Student: What is the target, and where does the binder sit on it?

Tutor: It is a bacterial protein containing an MJ1316 RNA cyclic group end recognition domain. The binder, an antibody Fv, covers a patch of strands, loops and a little helix, with both charged and nonpolar side chains. All structures and binding outcomes here come from computer prediction, not measurement.

Student: The target sequence is: MIPIQDLLHRIRWDPEFGRGEFVIGYYDRVEHKIIRVQFREIAFPKDGPGVFELIDHEGQVHTIPLHRVRSVYKNGELIWHRE

The starting binder is: VH: QVQLQQSGADLVRPGASVKLSCTASGFTFTKNLMHWVKQRPEQGLEWIGRIYPKNGDTKYAPKFQDKATLTADTSSNTAYLQLSSLTSEDTAVYYCGRFDDNDSWGQGTTLTVSS VL: DIVMTQSQKLMSTSVGDRVSITCKASQIVEDDVAWYQQKPGQSPKPLIYLASLRHTGVPDRFTGSGSGTDFTLTINNVQSDDLADYFCLQDDKEPYTFGAGTKLELK

In silico complex, binder last:
Amino acid sequence: MIPIQDLLHRIRWDPEFGRGEFVIGYYDRVEHKIIRVQFREIAFPKDGPGVFELIDHEGQVHTIPLHRVRSVYKNGELIWHRE
Amino acid sequence: QVQLQQSGADLVRPGASVKLSCTASGFTFTKNLMHWVKQRPEQGLEWIGRIYPKNGDTKYAPKFQDKATLTADTSSNTAYLQLSSLTSEDTAVYYCGRFDDNDSWGQGTTLTVSS
Amino acid sequence: DIVMTQSQKLMSTSVGDRVSITCKASQIVEDDVAWYQQKPGQSPKPLIYLASLRHTGVPDRFTGSGSGTDFTLTINNVQSDDLADYFCLQDDKEPYTFGAGTKLELK
């Protein structure tokens, strides 16, 4: 599998590959389970190339390191995974 | 603003038990792990364990497995550390806190175990 | 248990200097390392999380670096207010473990 950073870069900047619905599965250390979020719900901060941010329904920002990403789906198809 | 307000200093006798408290405000208590840390000058900082207040799930460092009990009261946003069978080794400052990007620490509770 | 080793217990420096405090993990901890500042009578103050990200309000003269096993906190342009104890923490695997600390003082 390619490095997760390269895949996410491709989703962001490749206009043909980046079309579609992408879902990221990451390990949540609080709930001790894989949580899935849509790619459009996350942000990539300028100052943290090894992380992404998401906002929960209470407005709190969560910073998730890329090493906790476990799966990526494109249009329901698993295209990347580890562990 | 985030606050973790810990109970005041305590002086107790060997063999007794004590229950230290940590009251949270400024964040959702039930959706954050609450960690406890022991500090002594010569032994440094030691992680005791953590509790998830949503469901009461706990994890302890092995050396504290038979010493510490963590509980939480979601109605009062308060986490508790109970220490049993106190000895002079339990004399320390105890902190509650969160880690990761939400890292925050209480002011600490000084426990003195003296005969 | 993962041992976090801060090999230097005391470092002497001067205002304006650049100081690097090191922390070595006994096994791989990814980027899950934090750095804390502690002054006498105070609780630890968070500086860095995920090895390199500064907490809000931390001056940019504090930088964290490293991954895997070797981690460094660098303080550029040391100020007198930076004189304190500095601890690393690994929070990759429970039980979480701290380094023994490095005291920074003026010479």
């Amino acid at each position: 599998m390619i490095p997760i950073q390269d895949l996410l870069h491709r989703i962001r900047w490749d206009p043909e590959f980046g079309r579609g619905e992408f879902v990221i599965g990451y390990y949540d250390r609080v709930e001790h389970k894989i949580i899935r979020v849509q790619f459009r719900e996350i942000a990539f901060p300028k100052d943290g190339p090894g992380v992404f941010e998401l906002i929960d329904h209470e407005g709190q920002v969560h910073t998730i390191p890329l090493h906790r990403v476990r799966s990526v789906y494109k249009n329901g198809e698993l295209i990347w995974h580890r562990e | 603003q985030v606050q973790l307000q810990q109970s005041g200093a305590d002086l107790v006798r060997p063999g007794a038990s004590v229950k230290l408290s940590c009251t949270a405000s400024g964040f959702t208590f039930t959706k954050n792990l609450m960690h406890w840390v022991k500090q002594r000058p010569e032994q440094g900082l030691e992680w005791i364990g953590r509790i998830y207040p949503k469901n009461g799930d706990t994890k302890y460092a092995p050396k504290f497995q038979d010493k510490a009990t963590l509980t939480a009261d979601t109605s009062s946003n308060t986490a508790y550390l109970q220490l049993s069978s106190l000895t002079s080794e339990d004399t320390a400052v105890y902190y509650c806190g969160r880690f990761d990007d939400n890292d925050s620490w209480g002011q600490g509770t000084t426990l003195t175990v003296s005969s | 248990d993962i041992v976090m080793t801060q090999s230097q217990k005391l470092m002497s420096t001067s205002v304006g200097d650049r100081v690097s405090i090191t922390c070595k993990a006994s096994q791989i901890v990814e980027d899950d390392v934090a750095w804390y500042q502690q002054k006498p009578g105070q609780s630890p103050k968070p500086l860095i999380y995920l090895a390199s990200l500064r907490h809000t309000g931390v001056p940019d003269r504090f930088t964290g670096s490293g991954s895997g096993t070797d981690f460094t906190l660098t303080i550029n342009n040391v100020q007198s207010d930076d004189l304190a104890d500095y601890f690393c923490l690994q929070d990759d695997k429970e039980p979480y473990t701290f380094g023994a600390g490095t005291k920074l003082e003026l010479k």

How do we refer to residues?

Tutor: H: and L: mark the binder's heavy and light chains, and target residues have no prefix. Numbering is sequential along each chain. We compare each mutant with the reference, the best design so far.

Student: Can the mutant with H:Arg50Gly and L:Leu50Ile out-bind the starting design?

Tutor: No, it is predicted to fall short. H:Arg50 hydrogen-bonds to His32 and L:Leu50 rests on Pro65, but the mutant has no reliable pose. Glycine cannot replace that hydrogen bond, though this pair alone cannot tell us which substitution is responsible.

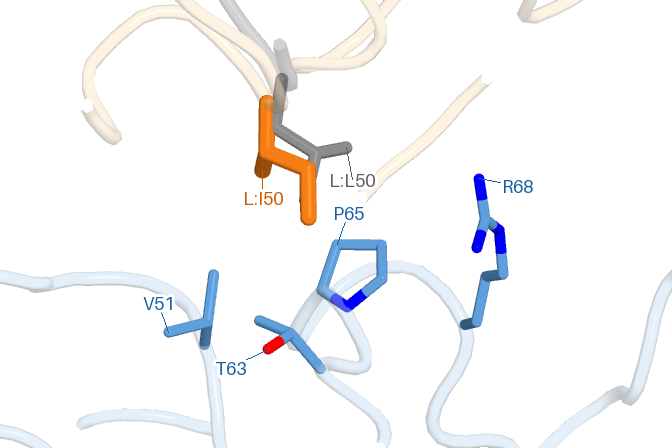
L:Leu50Ile near Val51, Thr63, Pro65 and Arg68, with the old side chain gray, the new one orange and target residues blue. Only one of the repeated predictions is pictured each time, with dashes for its possible hydrogen bonds; the description keeps to bonds found in a majority of the models.

Student: Would H:Tyr52Phe make it bind any differently?

Tutor: Yes, more weakly, in the prediction. The tyrosine lies against Val30 and Glu31 and hydrogen-bonds to Glu31. Phenylalanine cannot be placed with confidence, and since it lacks only the hydroxyl, that bond probably matters.

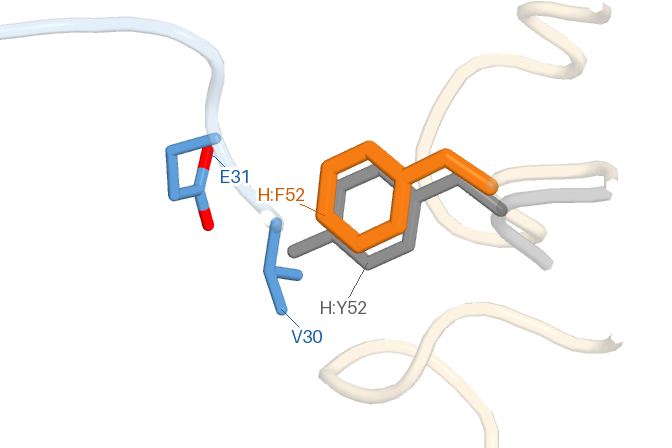
H:Tyr52Phe beside Val30 and Glu31.

Student: If we introduce H:Tyr52His, should we expect improvement?

Tutor: Yes, improvement is expected, and this becomes the reference. Histidine keeps the packing on Val30 and Glu31 and the hydrogen bond, although the salt bridge from H:Lys54 to Glu31 disappears. A smaller polar ring may fit more comfortably, but the contacts do not explain the gain.

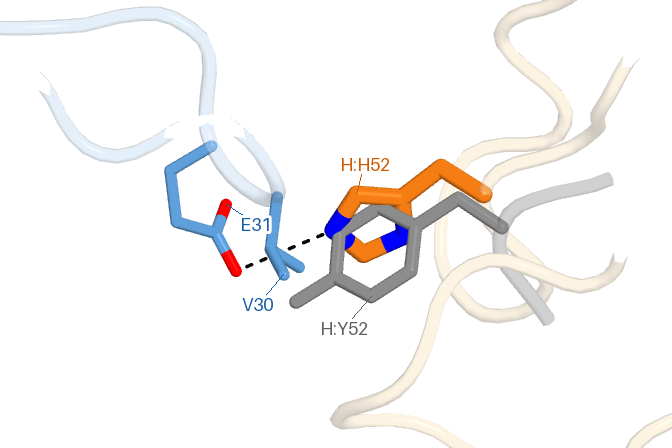
H:Tyr52His beside Val30 and Glu31.

Student: Can H:Thr28Tyr with H:Leu33Asp out-bind the reference?

Tutor: No, the computed binding is weaker. H:Tyr28 packs on Glu58 where threonine made a hydrogen bond, and H:Asp33 trades leucine's packing on Val30 for a hydrogen bond to His32. H:Lys31 gains a bond to His57, but H:His52 loses its hold on Val30 and Glu31. Either substitution could be the cause.

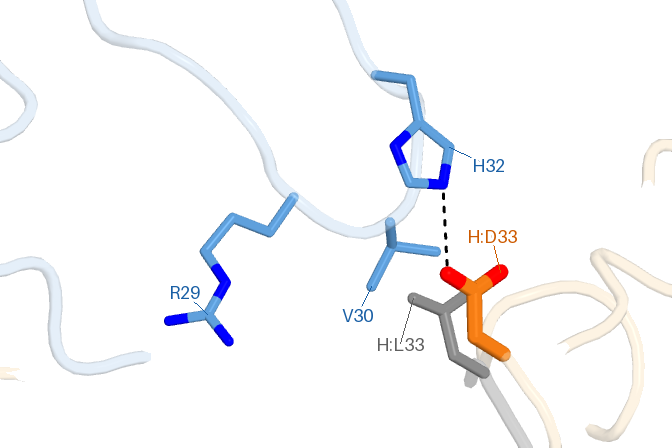
H:Leu33Asp near Arg29, Val30 and His32.

Student: Would H:Leu33Ala with L:Asp32Gly change binding?

Tutor: Yes, it is modelled as far weaker, with no dependable pose. The pair removes both the leucine covering Val30 and the aspartate that hydrogen-bonds to His67 and forms a salt bridge with Arg68. We cannot separate the two costs.

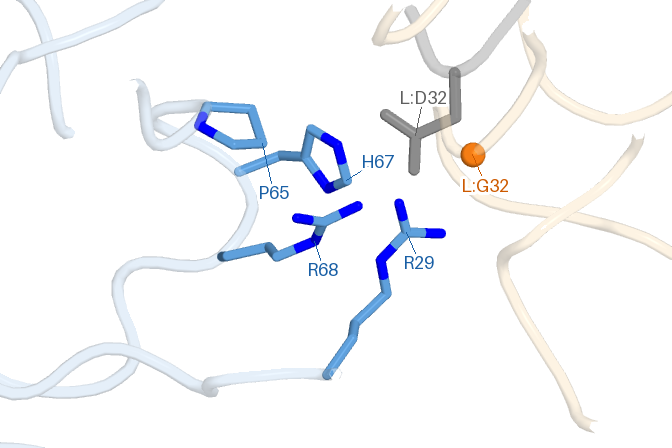
L:Asp32Gly near Arg29, Pro65, His67 and Arg68.

Student: Should we expect L:His55Phe to help?

Tutor: No, expect no meaningful change. Neither side chain makes steady contact with the target, and the reference keeps its histidine.

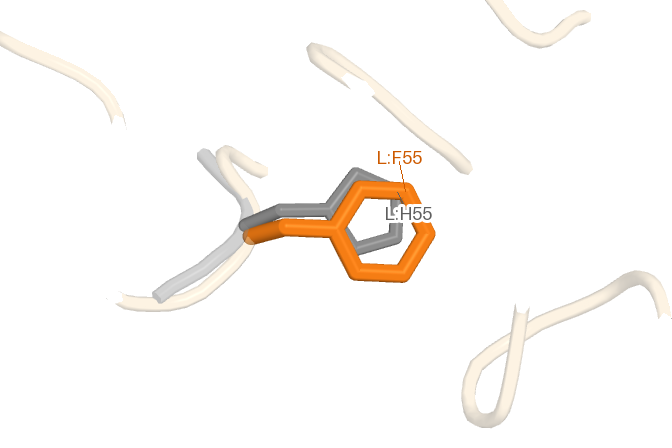
L:His55Phe, with no target residue close enough to be drawn.

Student: Can H:Leu33Ser do better than the reference?

Tutor: No, it is predicted to fall far short. Leucine offers Val30 a nonpolar surface, whereas serine is small and polar and leaves the pose uncertain. As a lone substitution, it suggests that this packing is important.

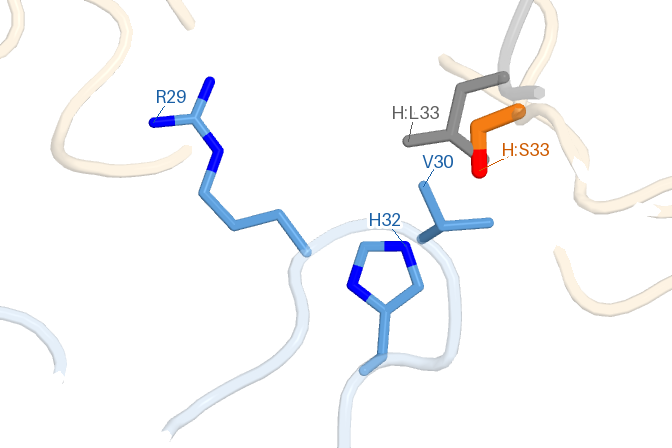
H:Leu33Ser near Arg29, Val30 and His32.

Student: Would L:Tyr96Glu make any difference?

Tutor: Yes, predicted binding weakens. The tyrosine only grazes Arg29, and glutamate finds no steady contact despite its complementary charge. The ring may support neighboring binder residues, but so faint a contact settles little.

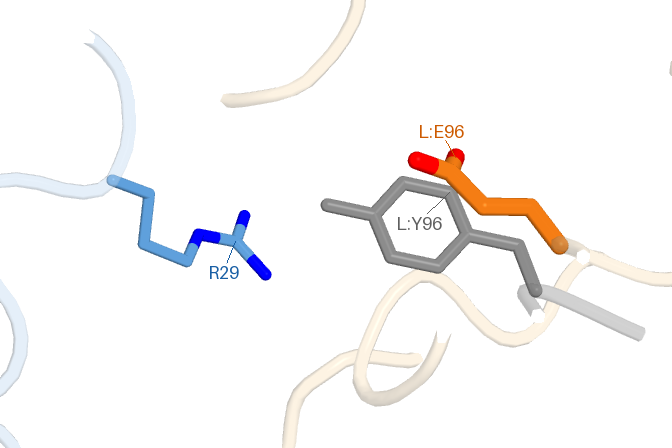
L:Tyr96Glu near Arg29.

Student: If we introduce L:Glu30Leu and L:Asp32Trp, should the binder improve?

Tutor: No, expect a steep decline. L:Glu30 packs on His67, and L:Asp32 engages His67 and Arg68. With two bulky, uncharged replacements, no convincing pose emerges. Lost charge or crowding could explain it, at either position.

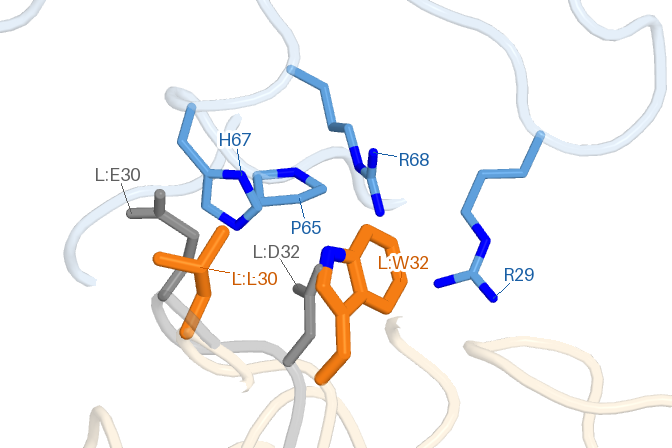
L:Glu30Leu and L:Asp32Trp near Arg29, Pro65, His67 and Arg68.

Student: Can the H:Leu33Met mutant out-bind the reference?

Tutor: No, it falls short in the prediction. Methionine still packs on Val30, and H:His52 even gains a hydrogen bond to that residue's backbone, so the contacts do not account for the decline. Perhaps leucine's branched shape fits better than a flexible chain.

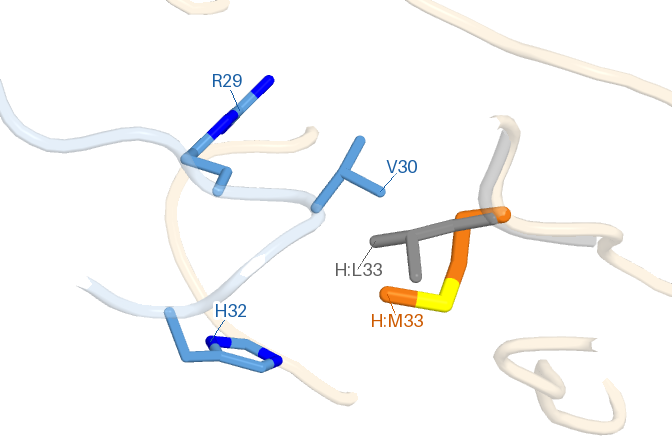
H:Leu33Met near Arg29, Val30 and His32.

Student: Would L:Asp32Glu bind any differently?

Tutor: No, essentially no differently, as modelled. Glutamate keeps the His67 hydrogen bond and Arg68 salt bridge, and adds packing on His67 and a salt bridge to Arg29. Either acid seems to serve, and extra contacts need not bring a gain. The aspartate stays.

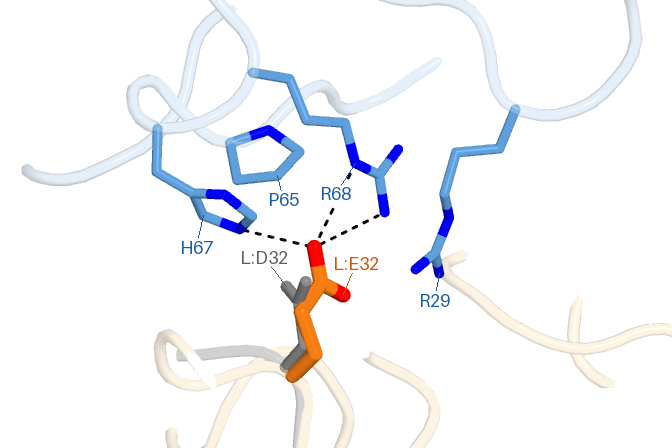
L:Asp32Glu near Arg29, Pro65, His67 and Arg68.

Student: Should we expect an improvement from H:Arg50Gln?

Tutor: No, expect a decline. Arginine both hydrogen-bonds to His32 and lies against it, while the shorter glutamine only brushes it. Reach probably matters here, and charge may too.

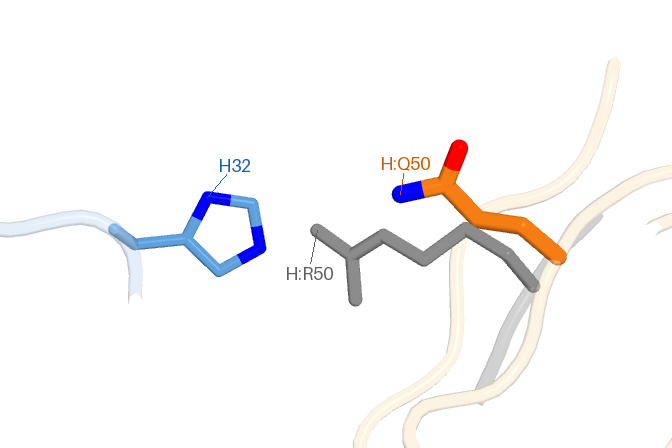
H:Arg50Gln beside His32.

Student: Can H:His52Glu beat the reference?

Tutor: No, its predicted binding is far weaker, and the pose becomes unreliable. Histidine packs on Val30 and Glu31 and can donate a hydrogen bond to the latter. Glutamate removes the ring and probably repels Glu31.

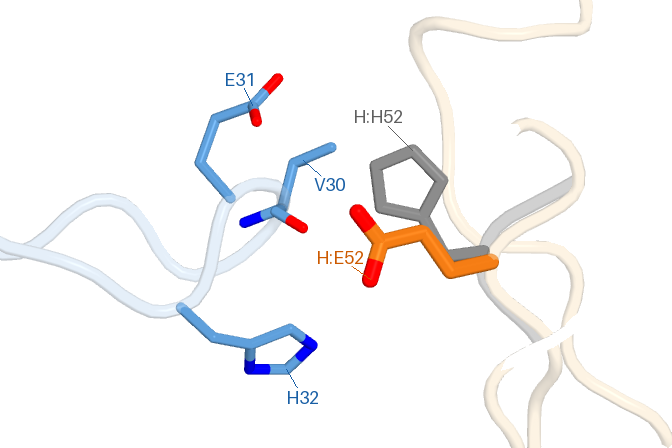
H:His52Glu near Val30, Glu31 and His32.

Student: Would L:Asp92Leu alter binding?

Tutor: No, the prediction is about the same, so the reference stands. Both side chains only skim Arg29 and His67. Elsewhere, L:Asp32 gains a salt bridge to Arg29 and H:His52 loses its packing on Glu31. This peripheral charge appears dispensable.

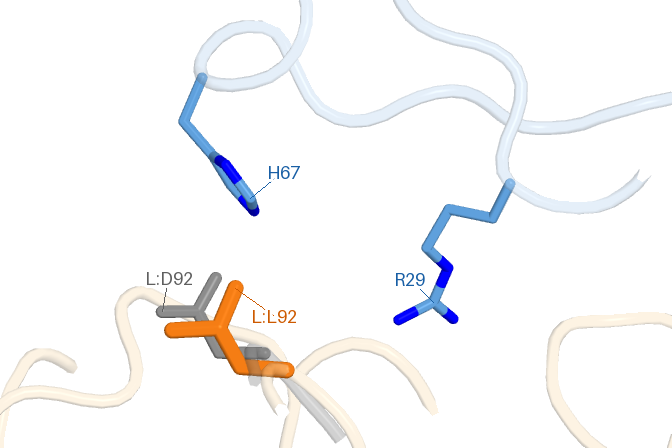
L:Asp92Leu near Arg29 and His67.

Student: If we introduce L:Leu50Ile alone, should we expect improvement?

Tutor: Yes, improvement is expected, and it becomes the reference. Leucine packs on Pro65, while isoleucine, branching closer to the backbone, covers both Pro65 and Val51. It seems to fit this nonpolar patch better, which points to H:Arg50Gly as the likely liability in the first mutant.

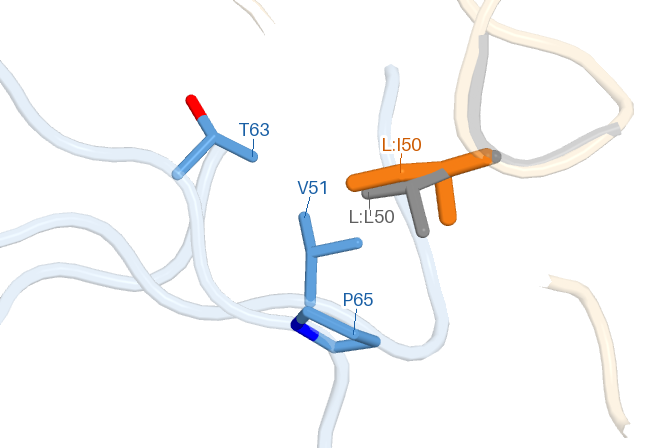
L:Leu50Ile near Val51, Thr63 and Pro65.

Student: Can L:Asp31Glu with L:His55Phe out-bind that reference?

Tutor: Yes, it is predicted to, and both substitutions carry forward. L:Asp31 lightly touches Gly50, Pro65 and His67, while the glutamate grazes only His67. L:Phe55, like the histidine, has no steady target contact. Its earlier tie hints that L:Asp31Glu matters more, but that substitution is never tested alone, and the contacts leave the gain unexplained.

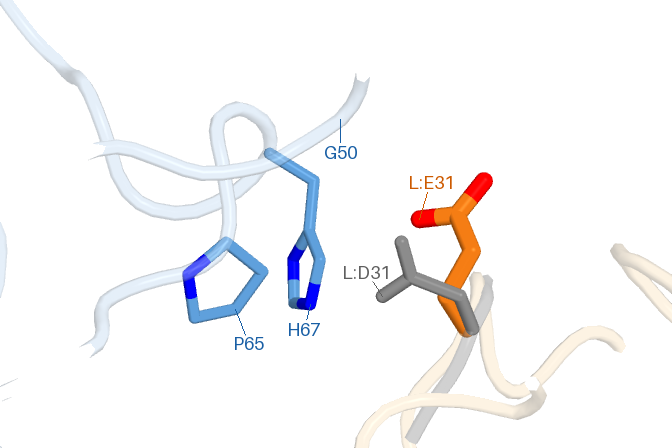
L:Asp31Glu near Gly50, Pro65 and His67.

Student: Would L:Glu30Lys with L:Asp32Ser change binding?

Tutor: Yes, computed binding is far weaker. Lysine still packs on His67 and serine still hydrogen-bonds to it, but position L:32 loses its packing on His67 and its salt bridge with Arg68. Replacing two acids and adding a positive charge probably suits this basic patch poorly, though neither substitution is isolated.

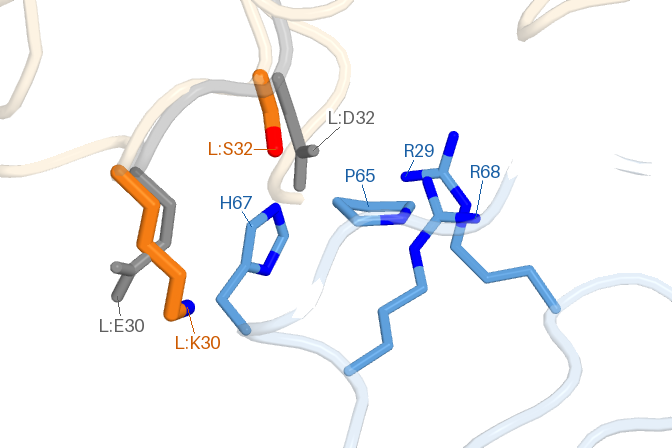
L:Glu30Lys and L:Asp32Ser near Arg29, Pro65, His67 and Arg68.

Student: Which design comes out best overall?

Tutor: The one carrying H:Tyr52His, L:Asp31Glu, L:Leu50Ile and L:His55Phe. It is predicted to bind far better than the starting design, with a confidently modelled interface.

Its sequence is: VH: QVQLQQSGADLVRPGASVKLSCTASGFTFTKNLMHWVKQRPEQGLEWIGRIHPKNGDTKYAPKFQDKATLTADTSSNTAYLQLSSLTSEDTAVYYCGRFDDNDSWGQGTTLTVSS VL: DIVMTQSQKLMSTSVGDRVSITCKASQIVEEDVAWYQQKPGQSPKPLIYIASLRFTGVPDRFTGSGSGTDFTLTINNVQSDDLADYFCLQDDKEPYTFGAGTKLELK

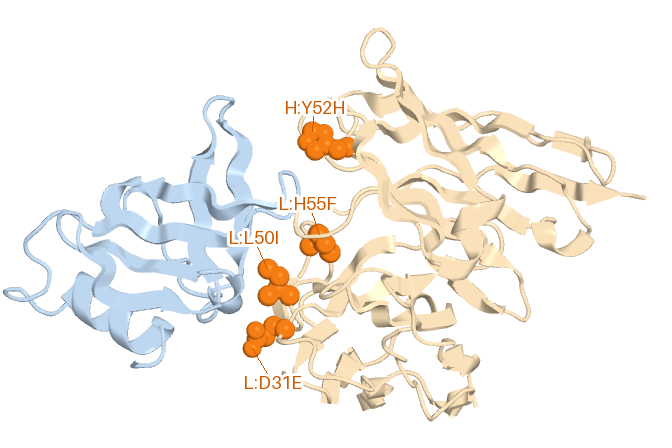
The whole final complex, with the target pale blue, the binder pale orange and side chains that differ from the start as orange spheres.

Student: So what does this target want from a binder?

Tutor: Around Val30, Glu31 and His32, the predictions favor leucine at H:33, a long arginine at H:50, and a ring that can donate a hydrogen bond at H:52, preferably histidine. On Val51 and Pro65, they favor isoleucine at L:50.

Facing Arg29, His67 and Arg68, they favor acids, with either aspartate or glutamate at L:32. The final model also pairs L:Asp91 with Arg29 and H:Asp100 with both arginines, while H:Asp101 holds Thr63, and H:Thr28 and H:Lys31 hold Glu58. None of those five is tested alone.

The predictions argue against shrinking H:33 or H:50, putting methionine at H:33, placing phenylalanine or glutamate at H:52, or swapping L:Tyr96 for glutamate. They also discourage removing the acid at L:32, although every mutant that does so carries another substitution.